Edits to an antibody Fv designed against 8-oxo-dGTP diphosphatase

The target was an 8-oxo-dGTP diphosphatase from the Terrabacteria group.

Target sequence: MSRIIHVVGAVILRDGLVMAAQRGAGQSMAGMWEFPGGKIEPGETPEQSLARELREELLVEVEVGDFVARSDYDYSFGTVRLDAYVCRLVSGQPQLTEHEAVGWFTPEELAGLDWAPADVPVVVELEKLLSAQGR

Starting Fv, numbered sequentially along each chain: VH: EVQLQQSGPELVQPGASVKISCKTSGYTKRTLGFHWVKQSHGKSLEWIGGINEEADAASYKQSFKDKATLTVDKSSSTAYMELNSLTSEDSAVYYCATGKLRYWGQGTLVTVSA VL: DILLTQSPAILSVSPGERVSFSCRASQSVDLLLHWFQQRINGSPRLLIEYASKLTSGIPSRFSGSGSGTDFTLTINSVESEDIADYYCQQRNFAPYTFGSGTKLEIK

Co-folded model of the target and the binder:
Amino acid sequence: MSRIIHVVGAVILRDGLVMAAQRGAGQSMAGMWEFPGGKIEPGETPEQSLARELREELLVEVEVGDFVARSDYDYSFGTVRLDAYVCRLVSGQPQLTEHEAVGWFTPEELAGLDWAPADVPVVVELEKLLSAQGR
Amino acid sequence: EVQLQQSGPELVQPGASVKISCKTSGYTKRTLGFHWVKQSHGKSLEWIGGINEEADAASYKQSFKDKATLTVDKSSSTAYMELNSLTSEDSAVYYCATGKLRYWGQGTLVTVSA
Amino acid sequence: DILLTQSPAILSVSPGERVSFSCRASQSVDLLLHWFQQRINGSPRLLIEYASKLTSGIPSRFSGSGSGTDFTLTINSVESEDIADYYCQQRNFAPYTFGSGTKLEIK
């Protein structure tokens, strides 16, 4: 009955800014903001999944770093389990393949975005982490 | 405390254009993105579109794509909506709202004289 | 576009009564259904987000429930200040849409 859908999300950091992506008009949760990523495929590690998803969605190569947070959100169709990791751009410039927009935001600006519900706990934890580092 | 202050009422002739402003104050760094909503007298609310100033991205309901233009002046924290080629059907109160539609302006009445 | 049908169009109740507002979506909007109050001459005011989350500053007599296509806003004990129009809104699919509204009257 209770379905768990395991997804990964990339917290891409650059020059003190955090990248967020806006979901497209043709998707559910249209116009909401998210950390880019997707479902973990059978046989993949979270790191492999993130590298593949970012290559597909943004045409970039990343180095996957530390775990940020796990968010479990109960949608009517099932529970989305989002595991978020810090990522650093290694090569490429983010290009929109399915998202409506991407943006680079300060930690203070993150709370102002209309986040998809599953991404909210990641934002909360990330604010704590970045505040501590910016000390 | 986020506050949205809209420009005052407009009385215009058919065929004219108007530009409505929506200035934010208070904790503006934590409220990104503006939405615009139309409400004709005695009727429901109709979403026109939205814009996020950091991503400079605007989206529109299809019926408003040729009617409305959304912009943001980041330096003054002011969102704008321009309505063109006005007809009597455009007479309405227009609201701006920011963030997750938590904070709303007071509304701007646009009256297009016949 | 997703059609949100609100019923009834008008609710007339006495102070202190429990009242419920219905919103039905033409297709599933999951939990991304929000409720607004609009008093006469006022701006819309967010009451409930994500079907059931009470917005900060909204009295606890308001609550929301439902998922998918059928949603309910409830006022546990109506007060005179609750005289208003109530709208549901979905933000799962673009364009975002509002329901036709339910007018609450207090006799």

All structures and outcomes below were predicted by computation, and none was tested experimentally.

In the variant combining VH A55V and VL Y96F, predicted recognition of the target was far poorer than in the starting design, which remained the baseline. VH A55 in CDR-H2 had only grazed target A101, whereas VL Y96 in CDR-L3 had packed against target A30 and hydrogen-bonded to its backbone. The variant could not be placed reliably. Phenylalanine lacks the hydroxyl needed for that bond, but either edit could have been responsible.

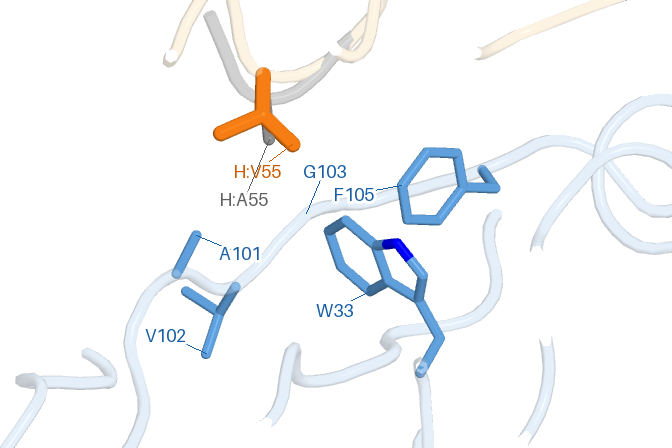
VH A55V near target W33, A101 and F105, with the old side chain gray, the new one orange and target residues blue. These views use one predicted model apiece and draw its polar contacts as dashes; only those that persist from model to model count as bonds in the text.

VH K100Q was a probable large impairment of modelled binding and was dropped. The CDR-H3 lysine had rested against target D114, and glutamine gave no dependable complex. The edit removed a positive charge beside an acidic residue, although that contact alone did not explain the size of the loss.

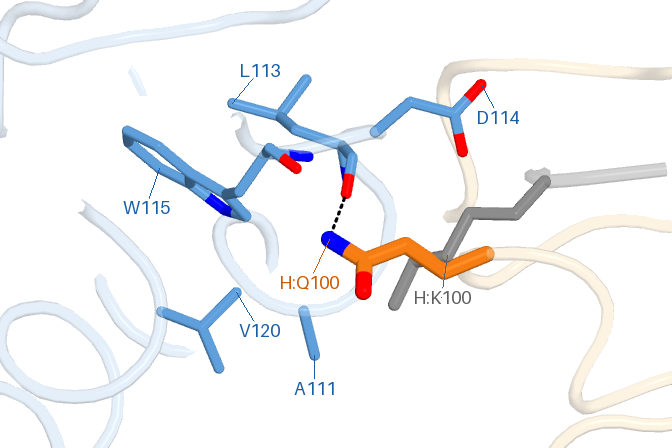
VH K100Q with target A111, L113, D114 and W115.

The paired edits VH T31Y and VH A55V greatly weakened predicted binding and were not kept. VH T31 in CDR-H1 had made no persistent contact, VH A55 had merely brushed target A101, and the variant's position was uncertain. Both replacements added bulk, so crowding was possible, but neither was tested alone.

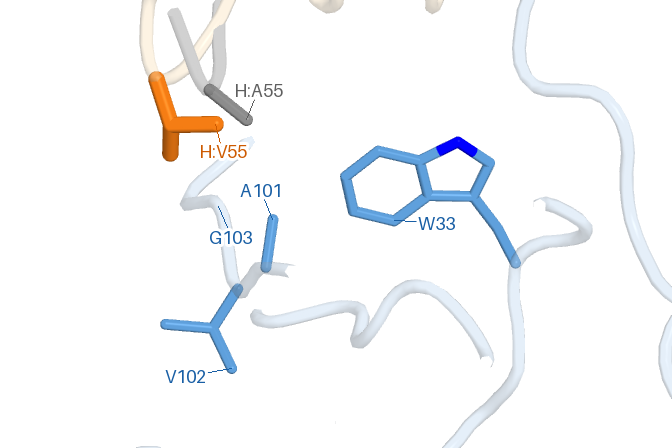
VH A55V, superimposed on the baseline pose, near target W33, A101 and V102.

Following VL A94Y, the Fv was predicted to bind more tightly, and this variant became the baseline. The CDR-L3 alanine had reached only target A25. Tyrosine kept that contact and extended to target A30 and G31, while VH S59 gained a hydrogen bond to target E100. The ring probably covered loop surface that a methyl group left exposed.

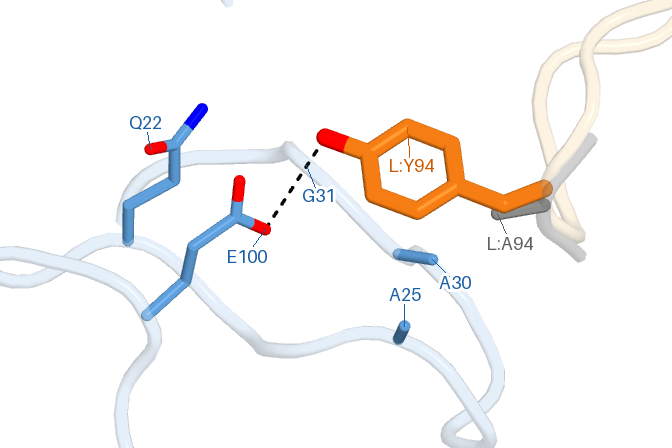
VL A94Y with target A25, A30, G31 and E100.

Against the baseline, the VH N52T variant roughly tied on predicted affinity and was not adopted. The CDR-H2 asparagine had packed against target W33, whereas threonine only skimmed target Q22 and W33. Close packing by this small polar residue apparently contributed little.

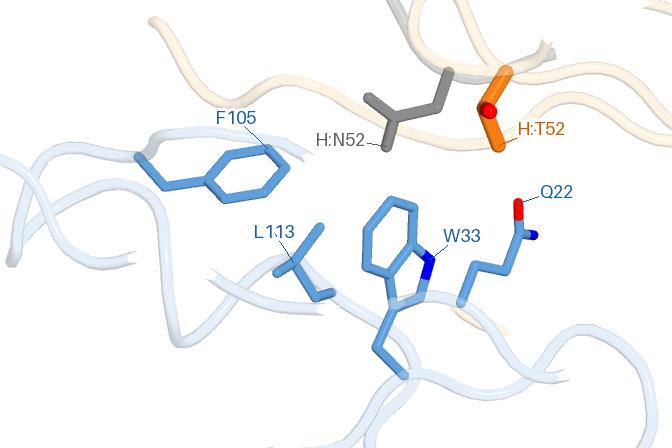
VH N52T with target Q22, W33 and F105.

In the variant carrying VL D30A and VL Y50F, computed recognition was far poorer, and the baseline stood. VL D30 in CDR-L1 had lain against target Y75, S76 and F77, hydrogen-bonding to the backbone of S76 and F77. VL Y50 in CDR-L2 had contacted target M32 and P117 and hydrogen-bonded to target D114. No reliable arrangement emerged for the variant. Both edits removed hydrogen-bonding groups, a plausible cause that could not be assigned to either site.

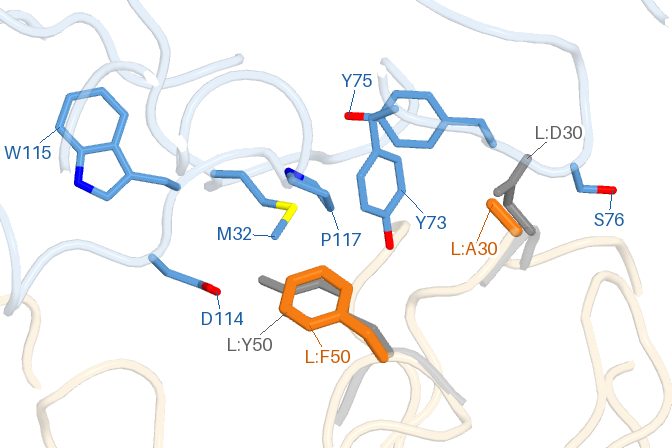
VL D30A and VL Y50F, overlaid on the baseline pose, with target M32, Y75, S76, D114 and P117.

VL F93Y was a probable wash for modelled binding, so phenylalanine stayed. Both rings lay against target Q27 and S28 from CDR-L3, and the added hydroxyl found no hydrogen-bonding partner on the target.

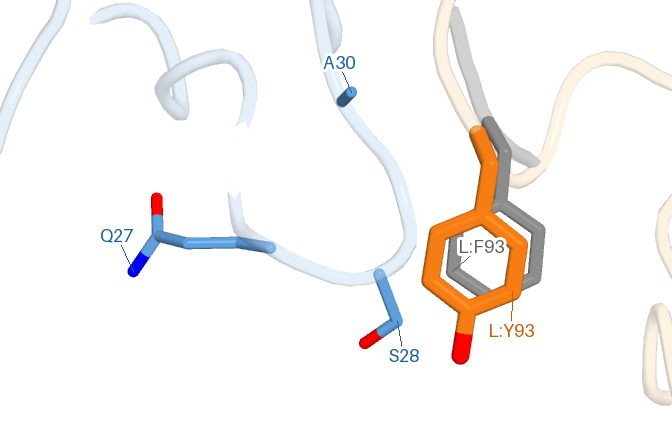
VL F93Y with target Q27, S28 and A30.

The CDR-L3 edit VL Y96N weakened predicted binding and was discarded. Tyrosine had hydrogen-bonded to the backbone of target A30, but asparagine made no lasting contact, presumably because it was too short. The bond from VH S59 to target E100 and the packing of VL Y50 against target M32 also disappeared.

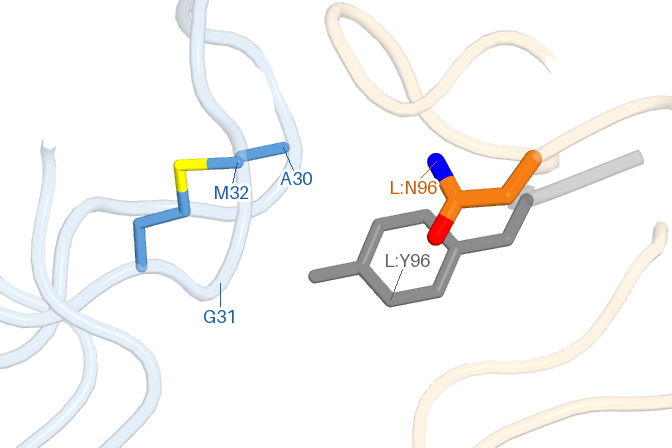
VL Y96N with target A30, G31 and M32.

Following VH K29H and VL Y96S, the Fv was expected to bind far less tightly, and neither edit was retained. VH K29 in CDR-H1 had contacted target E108, and VL Y96 had bonded to the target A30 backbone. The new complex was too uncertain to interpret. Histidine is mostly uncharged and serine has little reach, so either change might have cost an interaction.

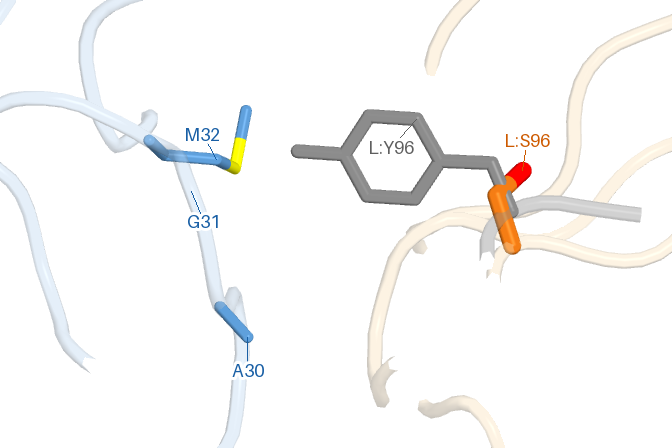
VL Y96S with target A30, G31 and M32.

Against the baseline, the variant with VL N92F and VL F93Y lost heavily on predicted affinity and was rejected. VL F92 kept the main-chain hydrogen bonds to target M29 and A30 and the packing against target S28. It added packing against target M29 but lost the asparagine's side-chain bond to that residue's backbone. VL Y93 still contacted target Q27 and S28. Elsewhere, VL D30 lost its bond to the target F77 backbone, and VH R30 gained contact with target A111. Because VL F93Y alone had been neutral, VL N92F was the likely cause, suggesting that extra packing could not replace the amide.

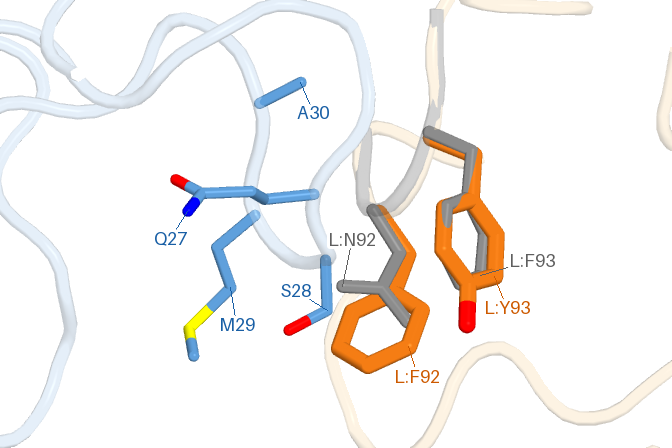
VL N92F and VL F93Y with target Q27, S28, M29 and A30.

In the VL Y96W variant, predicted recognition was far poorer, and tyrosine was retained. The baseline's bond to the target A30 backbone gave way to a complex with no trustworthy geometry. The larger indole may have been unable to fit while presenting its donor where the hydroxyl had been.

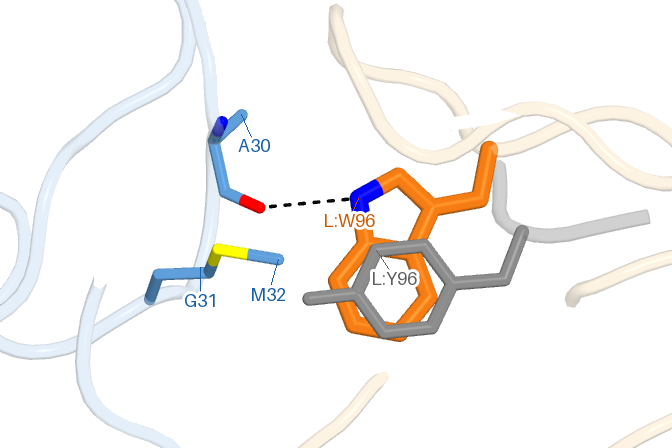
VL Y96W with target A30, G31 and M32.

VL L32H was a probable severe impairment of computed binding and was set aside. The CDR-L1 leucine had sat against target M29, M32 and P117, and the histidine variant could not be positioned with confidence. This nonpolar patch probably suited an aliphatic side chain better than a polar imidazole.

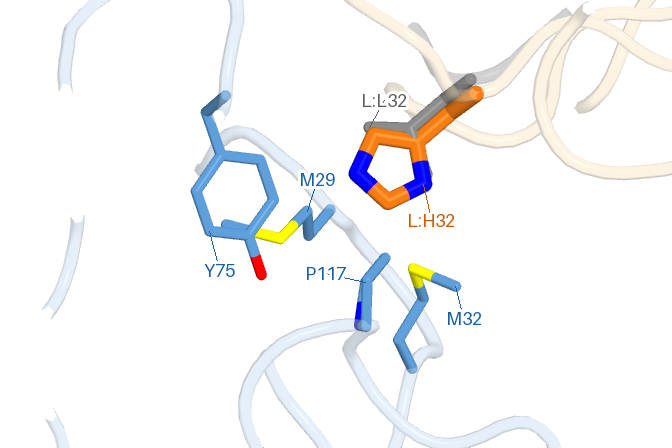
VL L32H, superimposed on the baseline pose, with target M29, M32, Y75 and P117.

The CDR-H1 edit VH L32F, together with VL Y96R, weakened predicted binding, leaving the baseline unchanged. Phenylalanine kept the leucine's contacts with target F105, E109 and L113 and added target G112, while arginine preserved the bond to the target A30 backbone. However, VL Y50 lost contact with target M32, and VL F93 with target Q27. Keeping that bond was evidently insufficient, although the effects of the two edits were not separated.

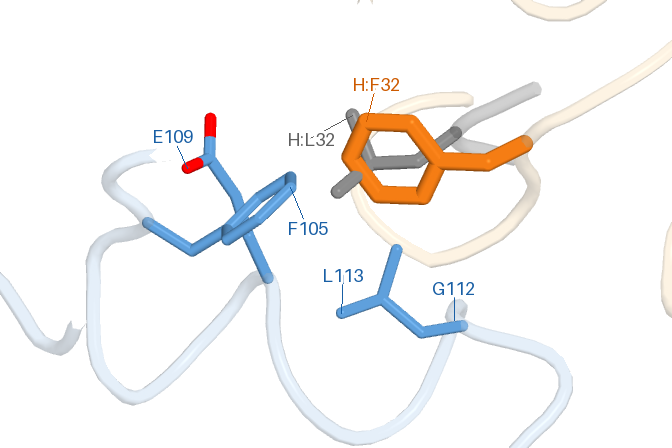
VH L32F with target F105, E109, G112 and L113.

Following VH L32N and VH E54T, the Fv was predicted to bind more tightly, and both edits entered the baseline. VH N32 gave up packing against target F105 and E109, hydrogen-bonded to the E109 backbone instead, and contacted target G112 and L113. VH T54 in CDR-H2 stayed against target F105 without placing a negative charge near target E109. VH K100 gained contact with target G112, while VH S59 lost its bond to target E100. The new backbone bond, relief of repulsion or both could have accounted for the gain.

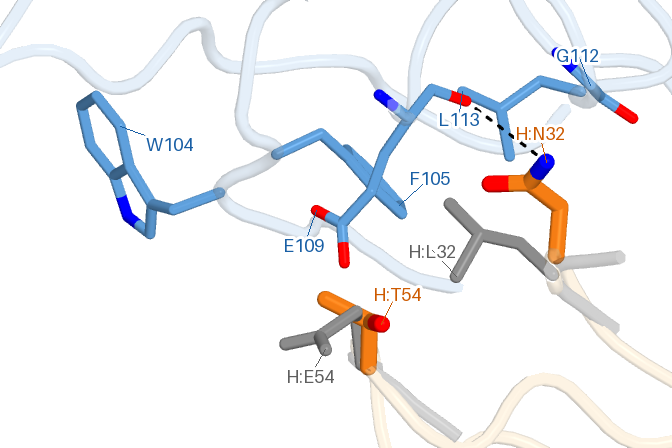
VH L32N and VH E54T with target F105, E109, G112 and L113.

Against this baseline, the variant with VH K100Q and VL L31V won on predicted affinity and was carried forward. The lysine had bonded to the target A111 backbone and contacted target G112, L113 and D114. Glutamine bonded instead to the target L113 backbone and remained against D114. In CDR-L1, VL L31 had packed against target Y73, whereas valine only lightly touched target Y73 through S76.

Around these edits, VH H35 gained a hydrogen bond to target D114, VH T54 reached target E109, and VL L32 reached target Y75. VL R91 lost its salt bridge to target D114, and VL Y50 its contact with target M32. Since VH K100Q alone had fared far worse in the starting design, its effect probably depended on the intervening edits or on VL L31V, and neither new edit could be credited individually.

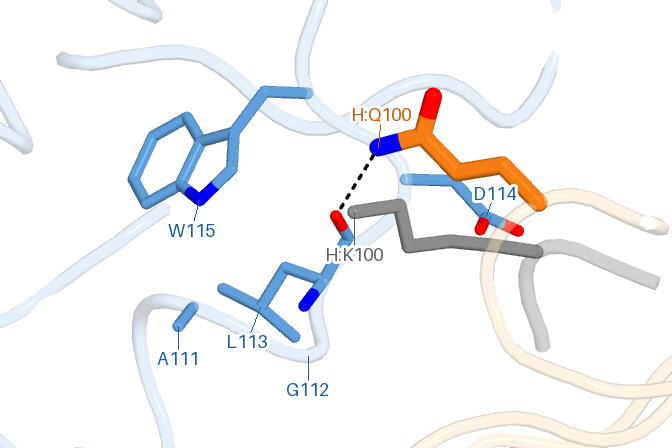
VH K100Q with target A111, G112, L113 and D114.

This variant was the best overall, carrying VH L32N, E54T and K100Q with VL L31V and A94Y. Its interface was modelled confidently, and its predicted binding was far better than that of the starting design.

Final sequence: VH: EVQLQQSGPELVQPGASVKISCKTSGYTKRTNGFHWVKQSHGKSLEWIGGINETADAASYKQSFKDKATLTVDKSSSTAYMELNSLTSEDSAVYYCATGQLRYWGQGTLVTVSA VL: DILLTQSPAILSVSPGERVSFSCRASQSVDVLLHWFQQRINGSPRLLIEYASKLTSGIPSRFSGSGSGTDFTLTINSVESEDIADYYCQQRNFYPYTFGSGTKLEIK

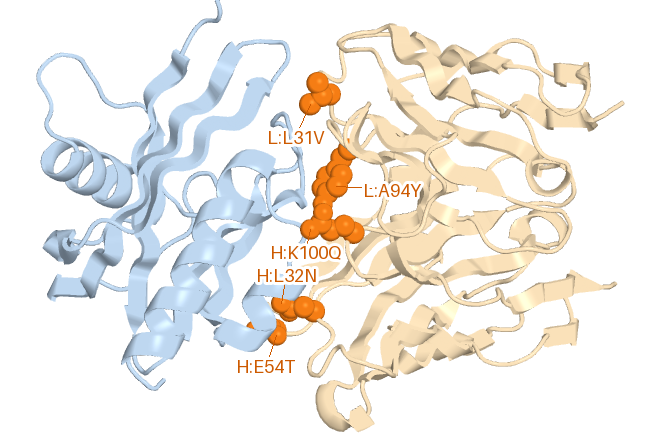
The final complex, with the target pale blue, the binder pale orange and side chains that differ from the start as orange spheres.

Overall, the predictions favored hydrogen bonds to the target's backbone, supported by well-fitted packing. Along target A25 to G31, they favored an amide at VL 92, phenylalanine or tyrosine at VL 93, and tyrosines at VL 94 and 96. Leucine at VL 32 suited target M29 and M32. VL D30, bonded to the target S76 and F77 backbone, and VL Y50, against target P117, were best retained, although they were changed only together. Along target F105 to D114, the preferred combination was neutral and polar, comprising VH N32, T54 and Q100, with glutamine favored only alongside VL V31 and the other retained edits.

The predictions disfavored histidine at VL 32, an aromatic ring at VL 92 and every tested variant that replaced VL Y96. On weaker evidence from paired edits, they also argued against valine at VH 55 and an acidic residue at VH 54, beside target E109.